The target was an AlpA family phage regulatory protein from Eubacteriales.

Target sequence: MEYPKKVMNKKELLDMGFTRSYLDRAISVPGQTFAWRMNPANKSSPVMFDTQKFDQWRLREIAVAERARNQRQVVM

Starting minibinder sequence: SDFSEAELREVEREIERAMRRYLRENPGAEAEARRLLRQLRRYPRDFAYFVRELLRRGLPLDDPDVFRSLLEMAKYVDRQ

The two are predicted to dock like this:
């Protein structure tokens, strides 16, 4: 997937069509390295995304879900 | 205590330098640049955190793709 910038905030990703629930779950993934709060001392500051790392994580999540779906469809 | 005055001035100088370079190639961005300067004056620590994190991640301000991110962020720094 192509992103217009190397760093985007959550609102900009919503404008691309990502859902808020998806982005909030992604931010909450333990150990994720693609999202950070612009100012960690200010919880009202935007959440920023490294779009290349976010897309790499997103594609891995899709691949995992596809594998799980295919395994459920394999009958003896 | 998170940034000295000298560190904040250094961030301001880095942003201004990158802005002059960006405007040379993007003359239509003058209004956005004025907004960035206004917001930088009002919220210098927010920009200092953002610039330091960009540099830590290897995302230099003189990359126009990165600088556009800074210009867009200026829209959200006061309330989100």
């Amino acid at each position: 997937m192509e992103y217009p910038k190397k760093v985007m905030n959550k609102k900009e990703l919503l404008d691309m069509g990502f859902t808020r629930s998806y982005l909030d779950r992604a931010i909450s993934v333990p150990g994720q390295t693609f999202a950070w709060r612009m100012n960690p001392a200010n919880k009202s500051s935007p959440v920023m995304f490294d779009t290349q790392k976010f897309d790499q994580w997103r594609l891995r999540e899709i691949a995992v879900a596809e594998r799980a779906r295919n395994q459920r469809q394999v009958v003896m | 205590s998170d940034f000295s005055e000298a560190e904040l001035r250094e961030v301001e100088r880095e942003i201004e330098r990158a802005m002059r370079r960006y405007l040379r190639e993007n003359p239509g961005a003058e209004a956005e640049a004025r907004r960035l300067l206004r917001q930088l004056r009002r919220y210098p620590r927010d920009f200092a955190y953002f610039v330091r994190e960009l540099l830590r991640r290897g995302l230099p301000l003189d990359d126009p793709d990165v600088f556009r991110s800074l210009l867009e962020m200026a829209k959200y720094v006061d309330r989100q």

Every structure and binding outcome here was computed rather than measured, by scoring the interfaces of predicted complexes.

The first mutant changed tyrosine 49 to histidine in the binder's third helix, and it scored above the starting design. Tyr49 had rested against Asn39 and Pro40 in a target loop. The smaller histidine ring, whose nitrogens can donate or accept hydrogen bonds, kept both contacts and added a hydrogen bond to Asn39. Other new contacts may also have helped, including a hydrogen bond from binder Asp46 to target Asn42. This mutant became the incumbent, the design on which further substitutions were made.

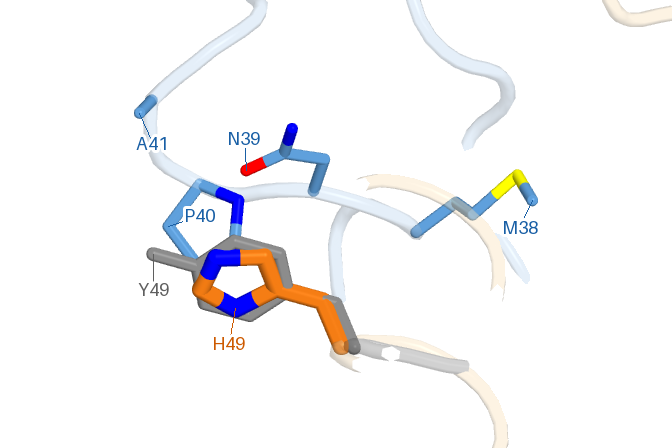
Binder tyrosine 49 (gray, the old side chain) to histidine (orange, the new one), with target Met38, Asn39 and Pro40 in blue. Only one of the repeated predictions is pictured each time, with dashes for its possible hydrogen bonds; the description keeps to bonds found in a majority of the models.

Changing arginine 57 to methionine together with glutamine 80 to asparagine was predicted to weaken binding greatly. From the third helix, Arg57 had hydrogen-bonded to the backbone of target Thr33 and lain against target Trp36, while the binder's terminal Gln80 had touched target Ser44. Methionine can mimic arginine's hydrocarbon stem but cannot donate a hydrogen bond. The mutant could not be placed reliably on the target, so its contacts were unknown, and it was discarded.

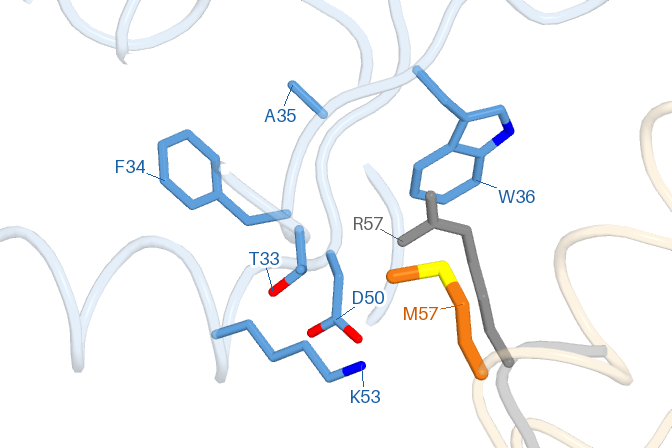
Binder arginine 57 to methionine, with target Thr33, Trp36 and Lys53.

Arginine 57 to methionine was then paired with valine 66 to alanine, and the result scored far below the incumbent. Val66, in the binder's fourth helix, had only grazed target Lys6. Again no trustworthy binding geometry emerged. The loss of Arg57, shared by both mutants, was the likeliest cause, although it was not tested alone.

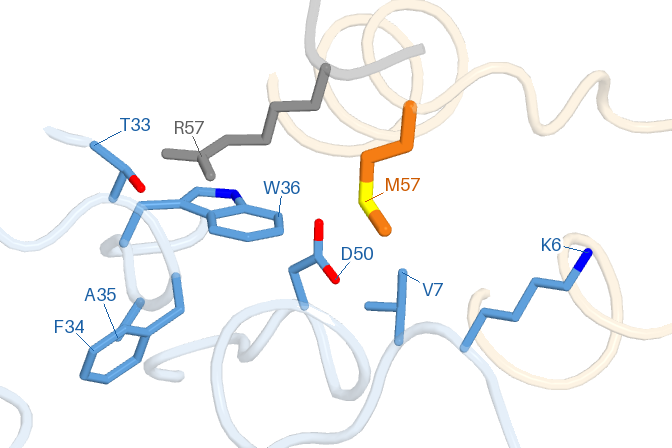
Binder arginine 57 to methionine, with target Lys6, Val7, Thr33 and Trp36.

A mutant combining phenylalanine 47 to glutamine with arginine 68 to asparagine was expected to reduce affinity sharply. Binder Phe47 had leaned on target Met38, whereas the polar glutamine found no lasting partner. Binder Arg68 had reached the backbone of target Pro4 with a hydrogen bond and lain along target Lys5, which the much shorter asparagine merely brushed. Binder Asp46 also lost contacts with the target's Met38 loop. Either substitution could have been responsible, and neither was kept.

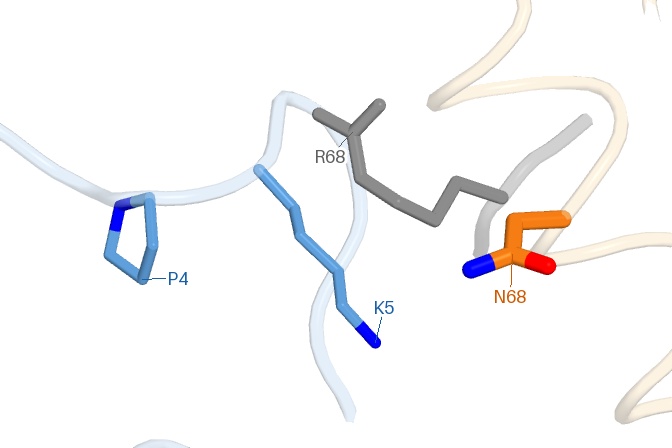
Binder arginine 68 to asparagine, with target Pro4 and Lys5.

With serine 69 changed to alanine in the fourth helix, the binder was predicted to bind more weakly than the incumbent. Alanine still touched target Val7 but lacked the hydroxyl that had hydrogen-bonded to its backbone. The binder shifted, bringing its Tyr76 against target Met38 and Pro46 while its Asp46 let go of target Met38 and Asn39. The hydroxyl seemed to help hold this arrangement in place, and Ser69 stayed.

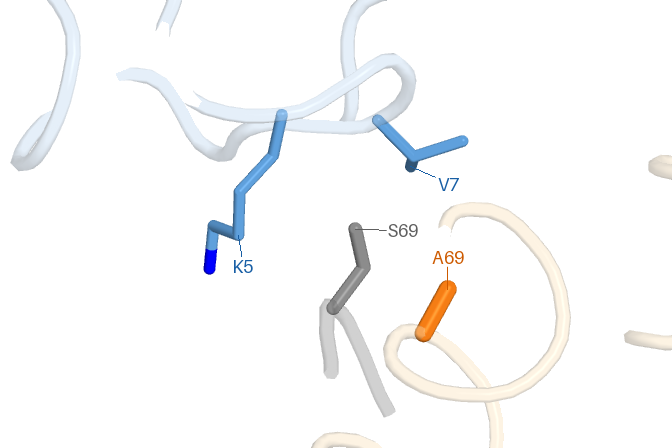
Binder serine 69 to alanine, with target Lys5 and Val7.

The substitution of phenylalanine 50 to asparagine, in the third helix, scored far above the incumbent. Phe50 had covered a nonpolar patch of target Val7, Met38 and Met48. Asn50 still touched Met38 and formed hydrogen bonds to that residue's backbone and to target Trp36. Around it, binder His49 gained a hydrogen bond to the backbone of target Arg37, and binder Arg57 and Leu59 met target Lys53 and Asp50, respectively, although binder Asp46 lost contacts. An amide can both donate and accept hydrogen bonds, which probably suited the polar groups here better than a bulky ring did. Asn50 was carried forward.

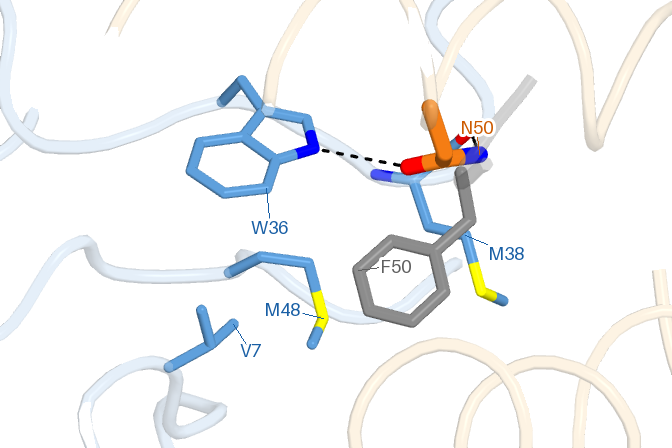
Binder phenylalanine 50 to asparagine, with target Val7, Trp36, Met38 and Met48.

Next came histidine 49 to tryptophan, which was predicted to bind much more weakly. Trp49 kept the contact with target Pro40 but not the hydrogen bond to the Arg37 backbone, and its neighbor Asn50 lost its bond to the backbone of target Met38. Binder Asp46 regained target Asn39, evidently without making up the difference. The larger ring may have held the helix away from the target backbone, and His49 was retained.

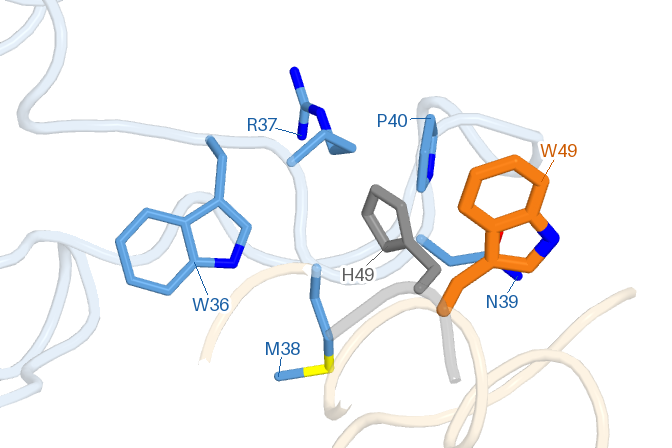
Binder histidine 49 to tryptophan, with target Arg37, Met38 and Pro40.

Changing leucine 54 to methionine in the third helix gave a mutant that scored below the incumbent. Both side chains lay against target Trp36, and methionine also reached target Val7, so the contacts did not explain the decline. One possibility was the cost of ordering a more flexible side chain. Leu54 remained.

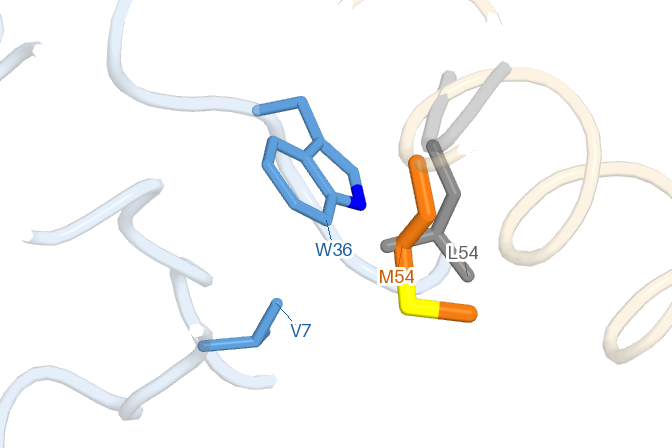
Binder leucine 54 to methionine, with target Val7 and Trp36.

Histidine 49 to leucine, made alongside leucine 54 to phenylalanine, was expected to reduce affinity greatly. The prediction gave no dependable placement for this mutant. A leucine side chain could not have reproduced the hydrogen bond from His49 to the backbone of target Arg37, and phenylalanine may have crowded target Trp36, but the two effects could not be separated.

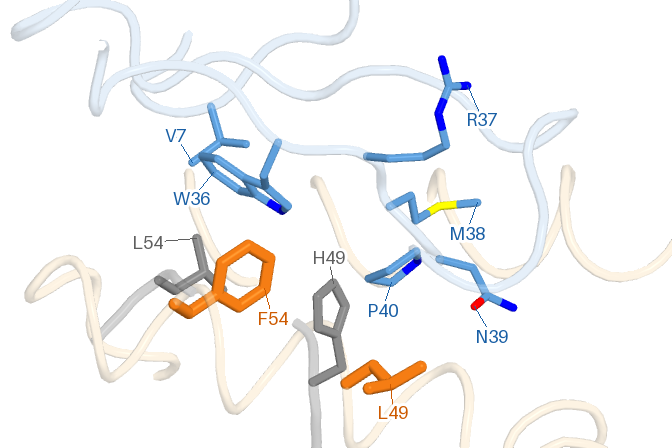
Binder histidine 49 to leucine and leucine 54 to phenylalanine, with target Trp36, Arg37 and Pro40.

The pairing of histidine 49 to alanine with asparagine 50 to aspartate fell far below the incumbent. Its position on the target was uncertain, leaving only the old contacts as a guide. Alanine removed the ring that had engaged target Arg37 and Pro40. Aspartate resembles asparagine in shape but carries a negative charge and lacks the amide's donor group, probably a poor trade beside target Trp36 and the Met38 backbone. Neither substitution was adopted.

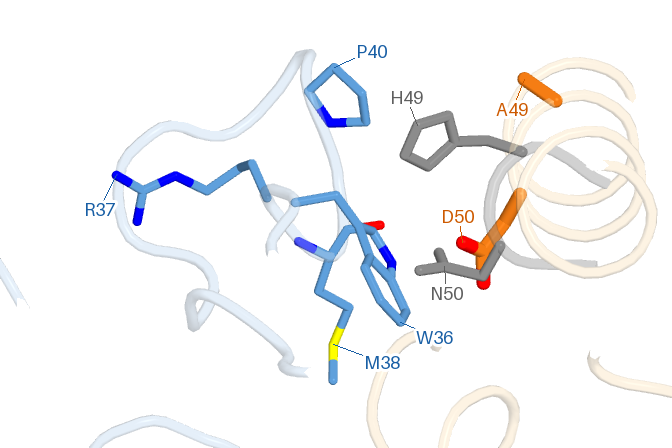
Binder histidine 49 to alanine and asparagine 50 to aspartate, with target Trp36, Arg37, Met38 and Pro40.

Tyrosine 76 to phenylalanine, in the fourth helix, left predicted binding about the same. Either ring sat against target Met38 and Pro46, suggesting that the hydroxyl contributed little. A contact between binder Gln80 and target Asn39 disappeared at no evident cost. The incumbent kept Tyr76.

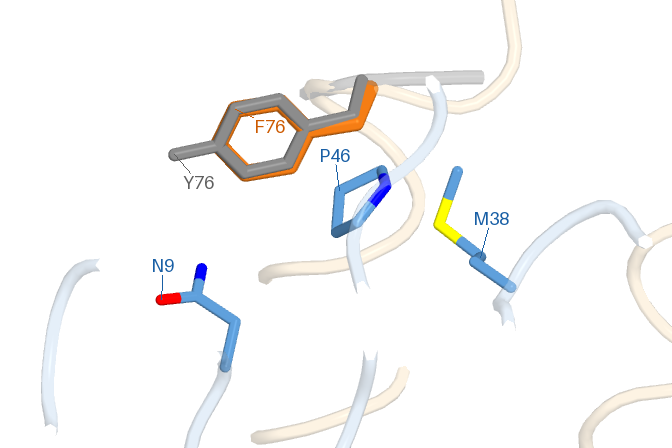
Binder tyrosine 76 to phenylalanine, with target Asn9, Met38 and Pro46.

A mutant carrying asparagine 50 to glutamine and arginine 57 to threonine was predicted to bind far more weakly. No reliable complex was obtained. Glutamine's extra carbon may have pushed the amide out of register with target Trp36 and Met38, while threonine was probably too short to reach target Thr33 or span Trp36 and Lys53 as arginine had. The mutant was set aside.

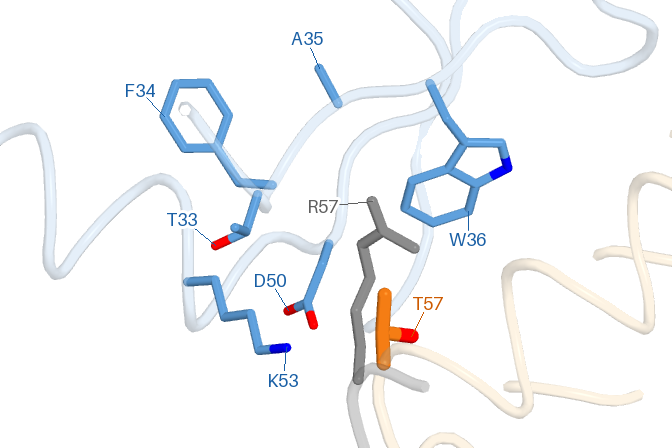
Binder arginine 57 to threonine, with target Thr33, Trp36 and Lys53.

Together, aspartate 46 to phenylalanine and serine 69 to alanine were expected to enhance affinity. Binder Asp46 by then had no stable partner, and phenylalanine gave the third helix a broad nonpolar face against target Met38 and Asn39. Binder Ser69 no longer hydrogen-bonded to target Val7, so alanine preserved its remaining contact there, which may explain why a previously harmful substitution was now tolerated. Binder Gln80 lost its hold on target Asn39. The new ring was a plausible source of the gain, but no mutant isolated it. Both substitutions entered the incumbent.

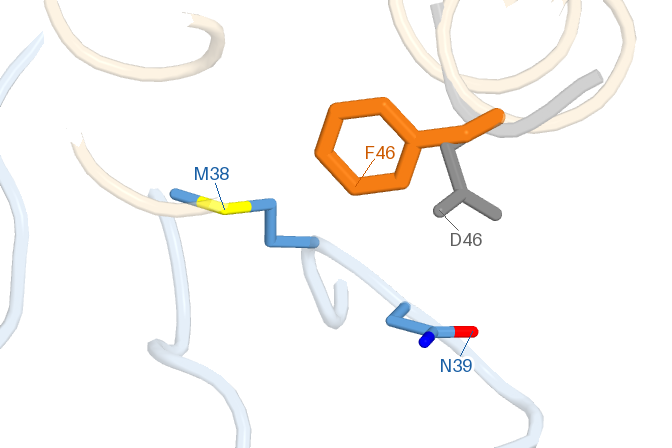
Binder aspartate 46 to phenylalanine, with target Met38 and Asn39.

Phenylalanine 46 to proline, combined with arginine 57 to isoleucine, scored far below this new incumbent. The model could not settle on a credible docking. Proline removed the aromatic contact and may have disturbed the helix. Isoleucine could not replace the hydrogen bonds of Arg57, which by then reached the backbones of target Thr33 and Ala35 while lying against target Trp36, Asp50 and Lys53.

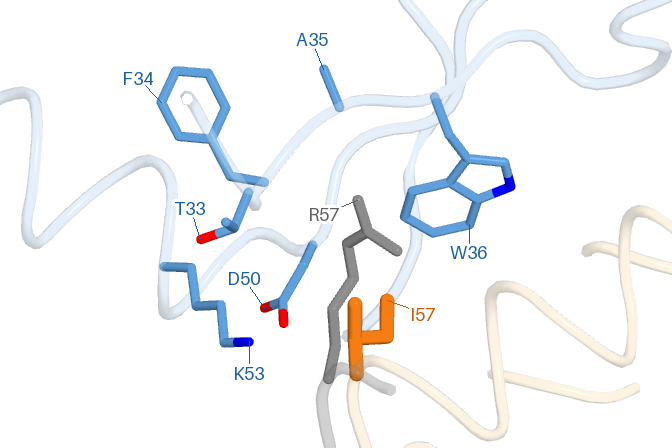
Binder arginine 57 to isoleucine, with target Thr33, Ala35, Trp36, Asp50 and Lys53.

Histidine 49 to tyrosine with leucine 59 to arginine scored about level with the incumbent. Tyr49 preserved the contact with target Pro40 and the hydrogen bond to the Arg37 backbone, and it also touched target Trp36. In the binder's loop, Arg59 turned a simple contact with target Asp50 into a salt bridge and hydrogen-bonded to target Gln52, but it brought positive charge near target Lys6. Binder Asn50 also stopped nestling against target Met38. Gains and losses may have cancelled, and the incumbent stood.

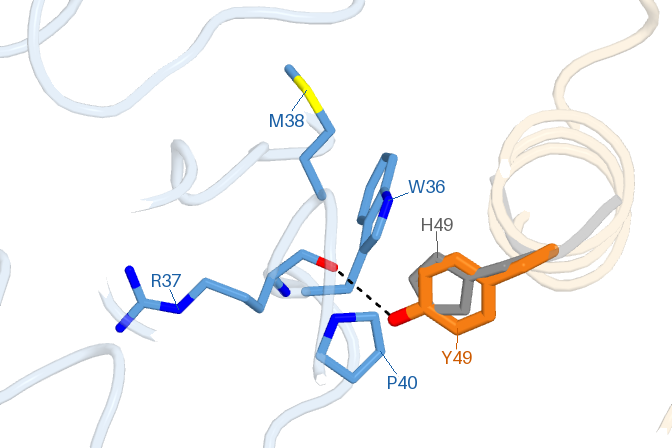
Binder histidine 49 to tyrosine, with target Trp36, Arg37 and Pro40.

Changing alanine 69 to threonine made no appreciable difference to predicted affinity. Threonine touched target Val7 as alanine had, without restoring the hydrogen bond once made by serine, and binder Asp65 lost its bond to the backbone of target Lys6. Ala69 was kept.

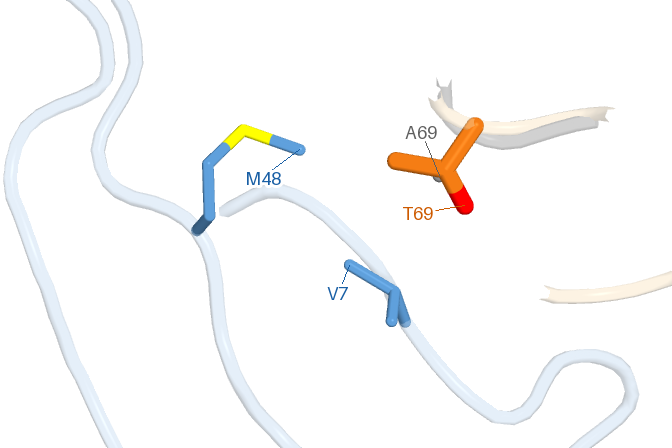
Binder alanine 69 to threonine, with target Val7 and Met48.

The best design therefore carried aspartate 46 to phenylalanine, tyrosine 49 to histidine, phenylalanine 50 to asparagine and serine 69 to alanine. It was predicted to bind far more tightly than the starting design, with a confidently modelled interface.

Final sequence: SDFSEAELREVEREIERAMRRYLRENPGAEAEARRLLRQLRRYPRFFAHNVRELLRRGLPLDDPDVFRALLEMAKYVDRQ

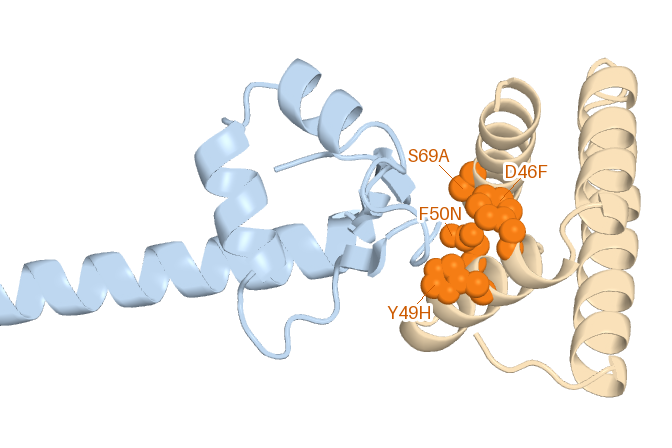
The whole final complex, with the target in pale blue, the binder in pale orange and the side chains that differ from the start as orange spheres.

Overall, the predictions favored a third helix that hydrogen-bonded to the target backbone between Thr33 and Met38 while covering target Trp36. On the binder, this meant a short neutral amide at position 50, arginine at 57, and a ring at 49 able to bond to the backbone of target Arg37, either histidine or possibly tyrosine. Nonpolar contacts surrounded these bonds: binder Leu54 lay on target Trp36, while Phe46, Met73 and an aromatic ring at binder position 76 gathered around target Met38. Binder Asp63 and Asp65 engaged target Lys6, though neither was varied, and a small residue at binder position 69 sufficed against target Val7 once the serine's hydrogen bond had gone.

The predictions disfavored tryptophan at binder position 49 and methionine at 54. Every mutant that replaced Arg57 or Asn50, or put leucine or alanine at 49, also scored far lower, although each carried a second substitution. The safest reading was to preserve the hydrogen bonds to the target's Thr33 to Met38 stretch and to add bulk only where it left them intact.